# Side-chain choices in a minibinder for RNA pyrophosphohydrolase

The target is RNA pyrophosphohydrolase from Pseudomonadota. Its binding site combines helices, strands and loops, with hydrophobic side chains lying among arginines and other polar residues.

Target sequence: MIDSDGYRANVGIIISNQAGQVLWARRIGQHSWQFPQGGIDEGESAEQAMYRELYEEVGLRPDDVDIISSSRSWLRYRLPKRLIREGTNPVCIGQKQRWFLLRLTGKDDSVKLDASGHPEFDEWRWVSYWYPVRQVVSFKREVYRKAMKEFVAAVQAQARDRRPSKNKRKKRKRHNNAR

Starting binder, a three-helix design of 72 residues: SDLTYEQIKARFEELMEELIEDMKANNKTPEEAMADLAAAVYDYLQNYGRDSLTLEEQNELYAIFEEMLAEQ

Predicted starting complex, target first:
């Protein structure tokens, strides 16, 4: 669905690890790398769309991640002008995105790029936090910068608070009356 | 009321010429220019739907640009 300003609603997904690195994925058949992203379907909340795209694109389920933060507002970017199809009603000129910062709580082998049967990506890697801002295509760079600027404090706080320990989910201090 | 693939292809070919000029102006590699095309194709699909270009049509666009880059 395209809004009155010509923007299609979308989610962007930044998946972090304990070291403060972020998941960076390569589109199948090309050398184009990006964060996972996808459209918000009619009747879907931004969070519902985020979980659907998370599974479809990187094979992660809600139990594989913690939501650390989400963007305060829509972040917008436009297509190159030549690609805009002006004969549509309404005209779609670009995307508006809600961004989510997640933390992968499981092992790296939880990532499954072929989970949906229609894979979007064929490779992924951990990269340093700011690397995507330098590497993404120019017309997305400002949106990436804004999202990552909004999340950097949370990523840093998470990294400082997390100490590796064996079986840490089961051996953290006792939760009050969880029985 | 919608564009044919041949009309869409013509628009991408114009963009490819711009990406070559950008590659030269900014000392990009051909691989970086190809990645720029791939990003534009991806965003087009996000805006107009996954079926707005078939995989075969996408691959044709990439093959055209590969040939254009090889001529540089």
């Amino acid at each position: 669905m395209i809004d009155s300003d010509g923007y299609r609603a979308n989610v962007g997904i930044i998946i972090s690890n304990q070291a403060g690195q972020v998941l960076w994925a390569r589109r199948i058949g090309q050398h184009s790398w990006q964060f996972p992203q996808g459209g918000i379907d009619e009747g879907e909340s931004a969070e519902q769309a985020m979980y659907r795209e998370l599974y479809e694109e990187v094979g992660l389920r809600p139990d594989d991640v913690d939501i650390i933060s989400s963007s305060r507002s829509w972040l917008r970017y436009r297509l190159p002008k030549r690609l805009i199809r002006e004969g549509t009603n309404p005209v779609c000129i670009g995307q508006k995105q809600r961004w989510f910062l997640l933390r992968l709580t499981g092992k790296d082998d939880s990532v499954k790029l072929d989970a949906s049967g229609h894979p979007e990506f064929d490779e992924w890697r951990w990269v340093s936090y700011w690397y995507p801002v330098r590497q993404v295509v120019s017309f997305k760079r400002e949106v990436y910068r804004k999202a990552m600027k909004e999340f950097v404090a949370a990523v840093q706080a998470q990294a400082r608070d997390r100490r590796p320990s064996k079986n840490k989910r089961k051996k953290r201090k006792r939760h009050n009356n969880a029985r | 009321s919608d564009l044919t693939y041949e009309q869409i292809k013509a628009r991408f070919e114009e963009l490819m010429e711009e990406l070559i000029e950008d590659m030269k102006a900014n000392n990009k590699t051909p691989e970086e220019a190809m990645a720029d095309l791939a990003a534009a194709v991806y965003d087009y699909l996000q805006n107009y739907g996954r079926d707005s270009l078939t995989l075969e049509e996408q691959n044709e666009l990439y093959a055209i640009f590969e040939e254009m880059l090889a001529e540089q």

All structures and binding outcomes here are computed, and none is measured. Each variant mutates the binder and is compared with the incumbent, the best design so far.

## 1. D43->I

Problem: In helix 2, binder D43 hydrogen-bonds to target Y77, touches F139 and forms a salt bridge with K140. Does D43->I leave affinity intact?

Solution: Yes, predicted affinity is about the same. Isoleucine lies against target Y77, L79, F139 and K140, so nonpolar packing may offset the lost polar bonds. The starting design remains the incumbent.

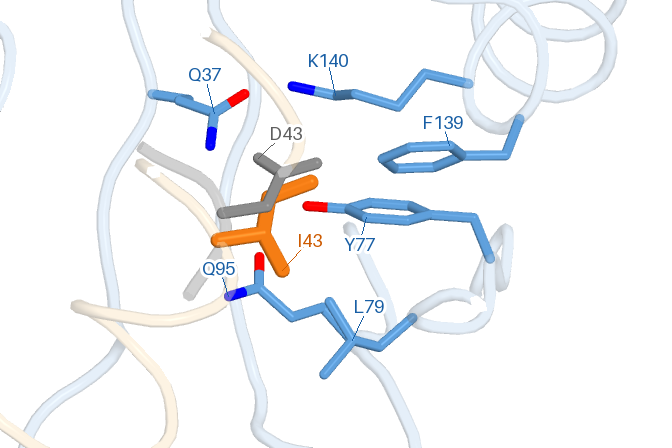
D43->I, with the old side chain gray, the new one orange, and target residues including Y77, F139 and K140 blue. Throughout, dashed lines are the polar contacts of just the one model drawn; the description keeps to bonds found in a majority of the models.

## 2. F12->V and Y62->T

Problem: Binder F12 in helix 1 rests on target L83, and Y62 in helix 3 hydrogen-bonds to target Q30. How do F12->V and Y62->T look for binding?

Solution: Poor; predicted binding deteriorates sharply, and no reliable pose emerges. These shorter, beta-branched residues could cost both reach and helix stability, but their effects are not separated.

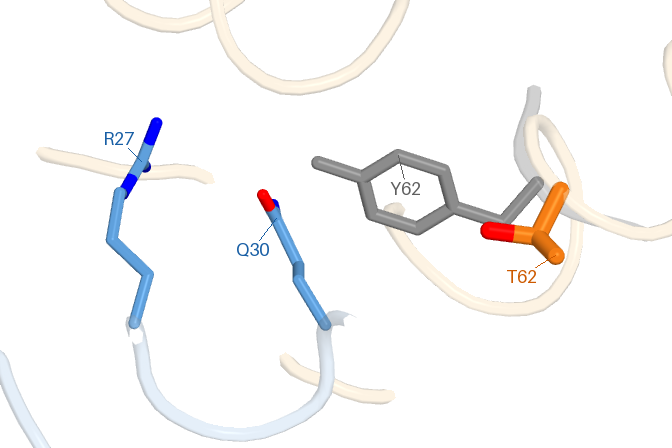
Y62->T beside target R27 and Q30.

## 3. R11->K and N47->V

Problem: Binder R11 in helix 1 hydrogen-bonds to the backbone of target I84, while N47 in helix 2 bonds to target R8 and Q95 and touches C92. Would R11->K with N47->V be a gain or a loss?

Solution: Neither, by prediction, so the incumbent stays. Lysine only grazes the target. Valine keeps the backbone bond to target R8 and meets L79, C92, G94 and Q95, perhaps compensating.

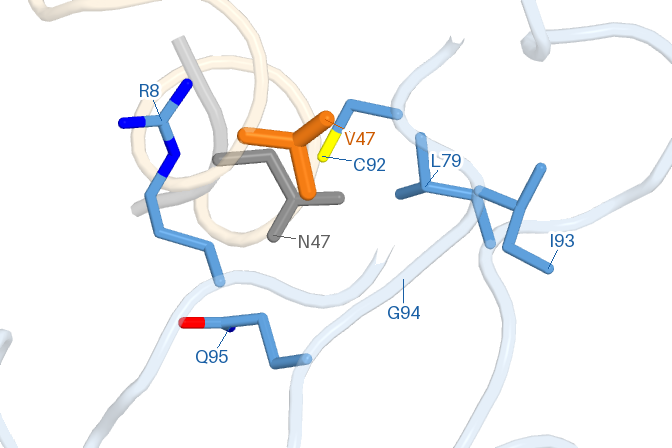
N47->V among target R8, L79, C92 and Q95.

## 4. F12->L and Y42->Q

Problem: Binder F12 touches target L83, and Y42 in helix 2 lies against target R27, Q34 and Q37. Do F12->L and Y42->Q leave the target more firmly bound?

Solution: No, less firmly in the prediction, with no dependable pose. Losing aromatic surface may matter at either position.

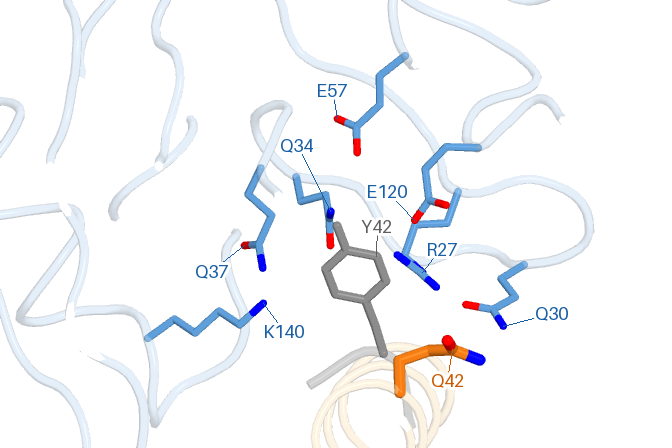
Y42->Q near target R27, Q34 and Q37.

## 5. D2->V, E18->L and Y44->R

Problem: Binder D2 in the opening loop and E18 in helix 1 form salt bridges with target R85 and R82, respectively. Y44 in helix 2 hydrogen-bonds to target R85. Are D2->V, E18->L and Y44->R worth making?

Solution: Probably not; binding is predicted to fall steeply. The pose is uncertain, but removing two acids and adding a positive charge plausibly suits these target arginines badly.

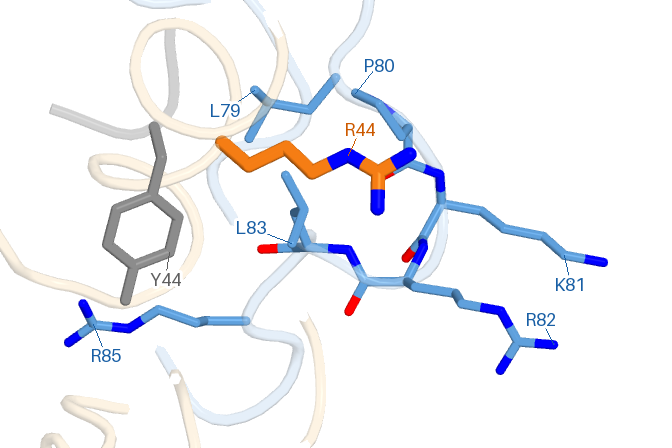
Y44->R, laid onto the incumbent's pose, near target R82, L83 and R85.

## 6. L45->R

Problem: Binder L45 in helix 2 only brushes target R27. Does L45->R preserve affinity?

Solution: Yes, computed affinity is essentially intact. Arginine finds no lasting partner on the target, suggesting that this position adds little to the interface. The mutation is not kept.

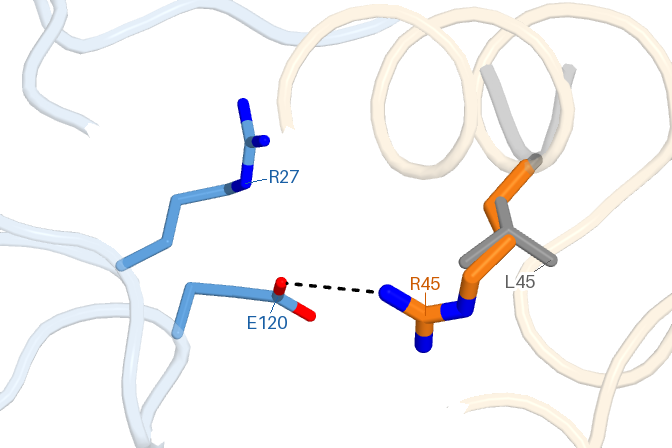
L45->R with target R27 and E120.

## 7. A40->S and Y42->E

Problem: In helix 2, binder A40 scarcely reaches target L83 and F139, while binder Y42 contacts target R27, Q34 and Q37. How do A40->S and Y42->E look?

Solution: Poor; modelled binding weakens, and the binder's placement is unclear. Serine brings a hydroxyl toward a hydrophobic patch, and glutamate replaces a broad ring with a charge. Either could be responsible.

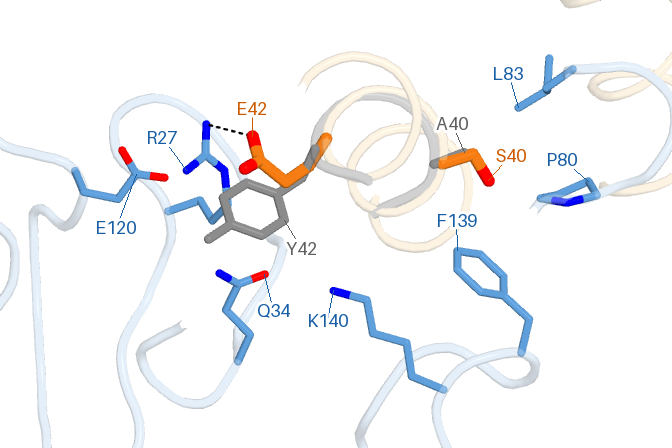
Y42->E and A40->S with target R27, Q34, L83 and F139.

## 8. R11->E and Y48->D

Problem: Binder R11 bonds to the backbone of target I84. Y48 in helix 2 rests against target L79 and R85 and bonds to the backbone of R85 and C92. Would R11->E with Y48->D be a gain or a loss?

Solution: A predicted loss, without a trustworthy pose. Carboxylates cannot donate hydrogen bonds as arginine and tyrosine do, which may loosen the hold on the target's backbone.

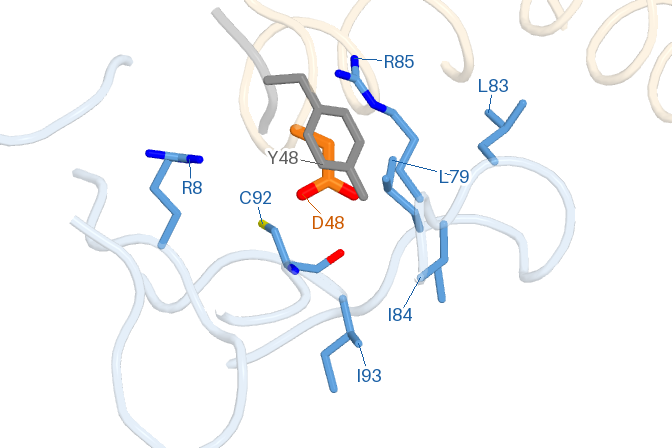
Y48->D, superimposed on the incumbent's pose, near target L79, R85 and C92.

## 9. V41->A and Y62->K

Problem: Binder V41 in helix 2 has no persistent target contact, whereas Y62 touches and hydrogen-bonds to target Q30. Is the target held more firmly after V41->A and Y62->K?

Solution: No, a weaker hold is predicted, and the pose is unresolved. Alanine might undermine the binder's own packing, or lysine might be a poor substitute for the ring.

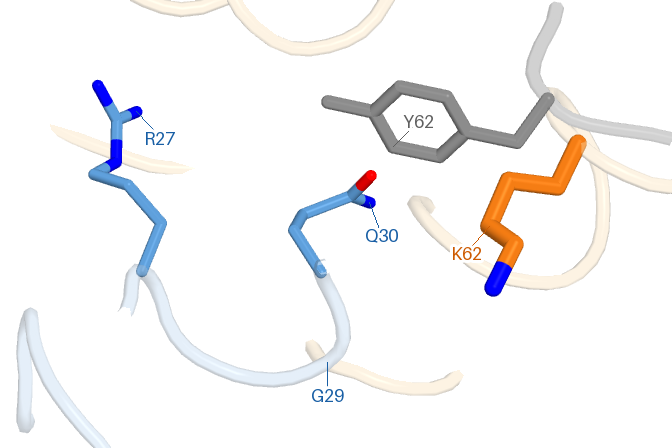
Y62->K beside target R27, G29 and Q30.

## 10. F12->Y, E14->N and E18->W

Problem: Along helix 1, binder F12 touches target L83, while E14 and E18 form salt bridges with target R82. Are F12->Y, E14->N and E18->W worth it?

Solution: Not for binding; little change is expected, and the incumbent stays. Tyrosine still meets target L83, asparagine hydrogen-bonds to R82 and tryptophan leans against that arginine. These contacts may stand in for the salt bridges.

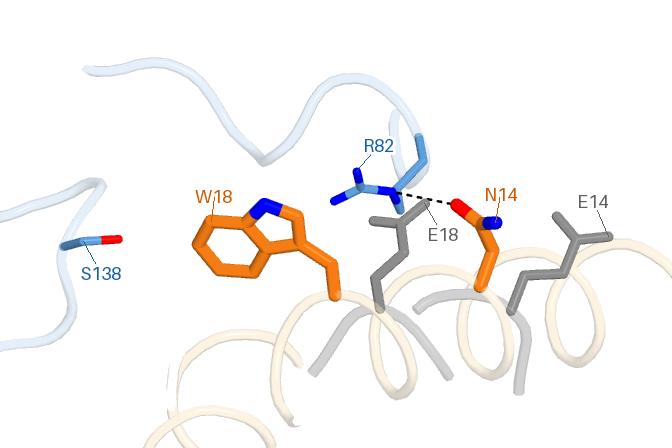
E14->N and E18->W with target R82 and S138.

## 11. F12->L

Problem: Binder F12 sets its ring against target L83. Does F12->L alone leave affinity intact?

Solution: No, predicted affinity drops, and no convincing pose appears. Since the tyrosine variant holds up while those with leucine or valine do not, position 12 seems to need an aromatic ring. This mutation could also account for the loss in variant 4.

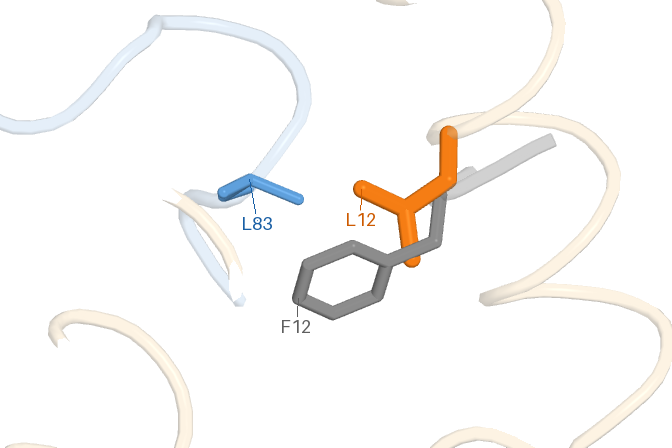
F12->L next to target L83.

## 12. A40->Y

Problem: The methyl group of binder A40 makes only glancing contact with target L83 and F139. How does A40->Y look for binding?

Solution: Very promising: predicted binding improves greatly. Tyrosine reaches target P80, L83, V137 and F139 and hydrogen-bonds to S138. Its ring probably fills a hydrophobic gap that alanine leaves open, linking two stretches of the target. This variant becomes the incumbent.

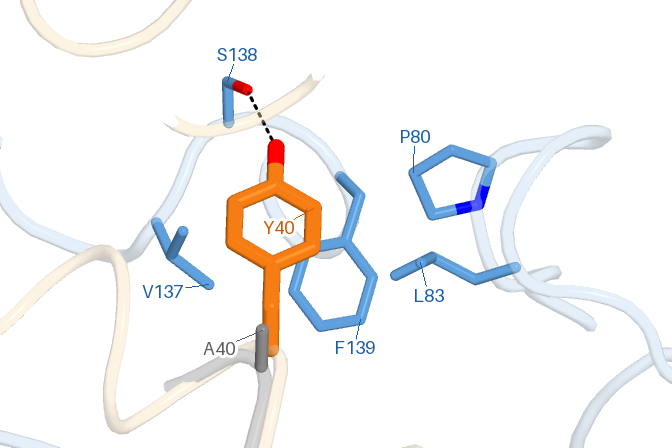
A40->Y among target P80, L83, V137, S138 and F139.

## 13. E18->D, D36->E and N47->V

Problem: Binder E18 pairs with target R82, and D36 in helix 2 touches target V137. Binder N47 now meets target L79 and C92, with a backbone bond to R8. Would E18->D, D36->E and N47->V be a gain or a loss?

Solution: A predicted gain, and all three carry forward. Both acids keep their partners, while valine nestles against target L79, C92 and Q95. Better nonpolar packing may help, but N47->V also appears in the neutral variant 3, and no single mutation can take the credit.

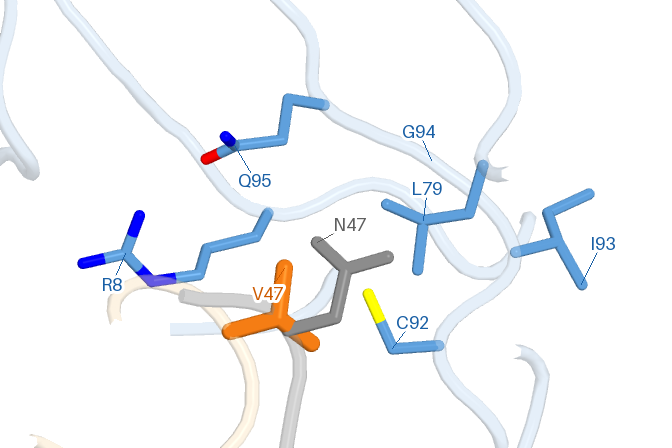
N47->V with target R8, L79, C92 and Q95.

## 14. E31->Y and D43->Y

Problem: In helix 2, binder E31 has no regular target partner, while D43 engages target Y77, F139 and K140. Do E31->Y and D43->Y tighten the hold on the target?

Solution: No, the modelled hold is far weaker. Binder Y31 reaches target H31, and Y43 bonds to the backbone of target Y77, L79 and Q95. However, the salt bridge to target K140 disappears, and binder L15 and Y40 lose target L83. The added bulk may displace useful packing despite making new contacts.

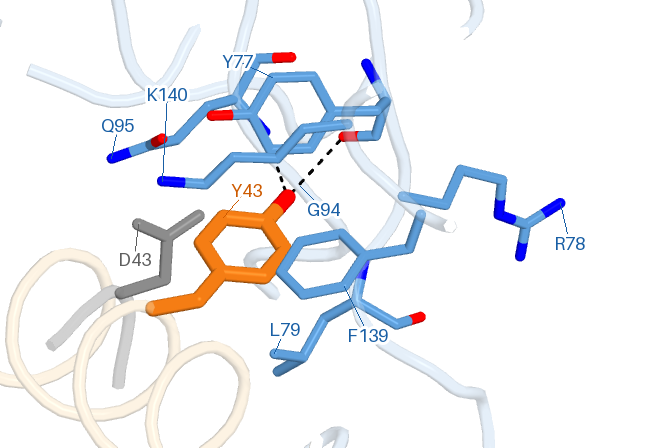
D43->Y among target Y77, L79, Q95, F139 and K140.

## 15. Y40->A and Q46->D

Problem: Binder Y40 covers target P80, L83 and F139. Q46, also in helix 2, hydrogen-bonds to target Q37 and Q95 and, through its backbone, R8. Are Y40->A and Q46->D worthwhile?

Solution: Probably not; a large fall in binding is predicted. Aspartate gains a salt bridge with target R8 and a bond to N10, but alanine hardly reaches the hydrophobic patch. Variant 12 points to the missing ring as a likely cause, leaving the aspartate's own effect unknown.

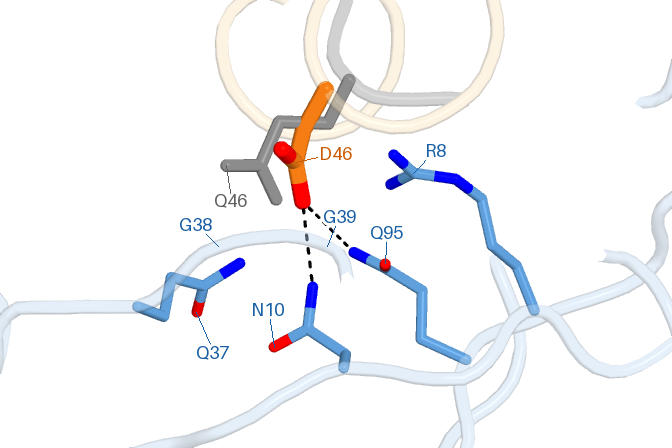
Q46->D near target R8, N10, Q37 and Q95.

## 16. Y44->L

Problem: Binder Y44 lies against target L83 and R85 and hydrogen-bonds to the latter. Does affinity survive Y44->L?

Solution: No, computed affinity drops sharply. Leucine merely skims target L83 and loses R85. It apparently lacks the reach, flat face and hydroxyl that let tyrosine serve both a hydrophobic and a charged neighbour.

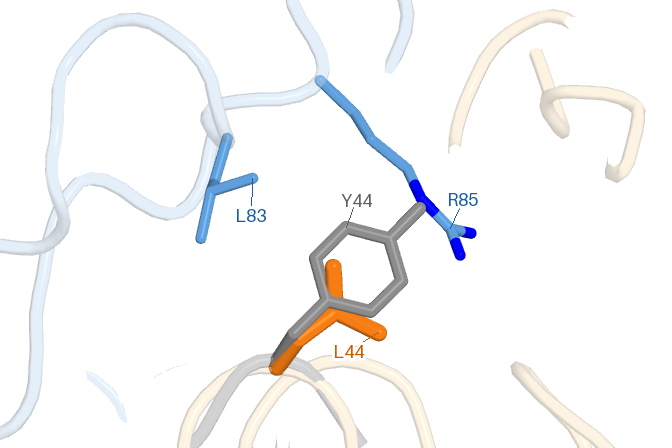
Y44->L beside target L83 and R85.

## 17. E14->Q and S52->Q

Problem: Binder E14 forms a salt bridge with target R82, and S52, in the loop after helix 2, just brushes target R85. How do E14->Q and S52->Q look?

Solution: Promising: predicted binding improves, and both mutations join the incumbent. Binder Q14 stays against target R82 without the salt bridge, while Q52 hydrogen-bonds to target R85. The longer reach at 52 may help, though neither mutation is tested alone.

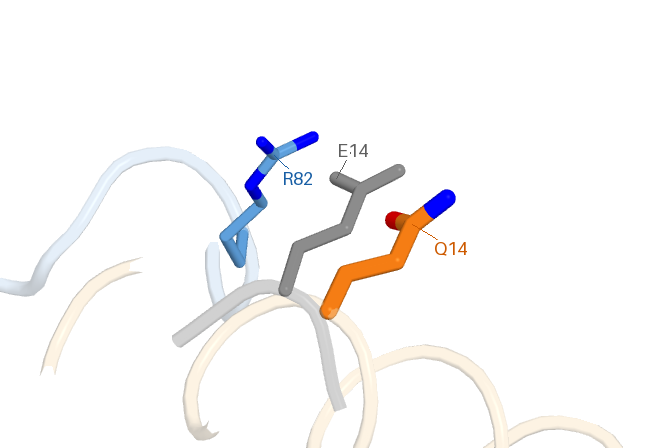
E14->Q beside target R82.

## 18. R11->E and Y42->R

Problem: Binder R11 bonds to the backbone of target R82 and I84. Binder Y42 sits among target R27, Q34, Q37 and E120 and hydrogen-bonds to E57. Would R11->E with Y42->R be a gain or a loss?

Solution: A large predicted loss. Glutamate gives up the backbone bonds. Arginine forms salt bridges with target E57 and E120 but also approaches the positive R27. Lost bonds, repulsion or both may outweigh the new pairings.

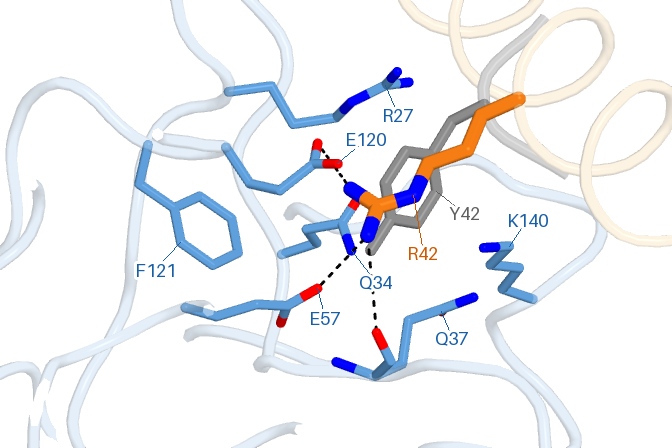
Y42->R among target R27, Q37, E57 and E120.

## What does this target want from a binder?

The best design overall is variant 17, predicted to bind far better than the start. It carries E14->Q, E18->D, D36->E, A40->Y, N47->V and S52->Q.

Final sequence: SDLTYEQIKARFEQLMEDLIEDMKANNKTPEEAMAELAAYVYDYLQVYGRDQLTLEEQNELYAIFEEMLAEQ

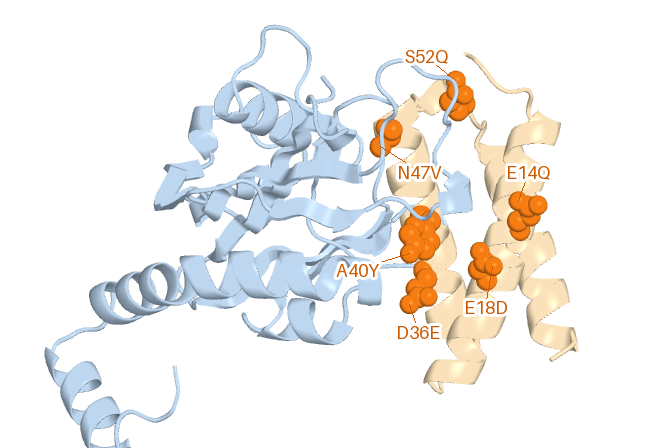
The final complex, with the target pale blue, the binder pale orange and side chains that differ from the start as orange spheres.

The predictions favor an interface carried by binder helix 2 and supported by helix 1. The clearest preferences are aromatic: tyrosine at 40 against target P80, L83 and F139, tyrosine at 44 against target L83 and R85, and a ring at 12 against target L83.

Combined mutations give less direct support for keeping binder R11, Y42, Y48 and Y62. They also favor valine at 47, acids at 18 and 36, and glutamines at 14 and 52, the last two facing target R82 and R85. Binder position 43 accepts aspartate or, in the starting design, isoleucine.

The predictions disfavor shrinking the aromatic anchors. More tentatively, they argue against a bulky ring at binder position 43, acids at 11, 42 or 48, and arginines at 42 or 44, close to the target's own.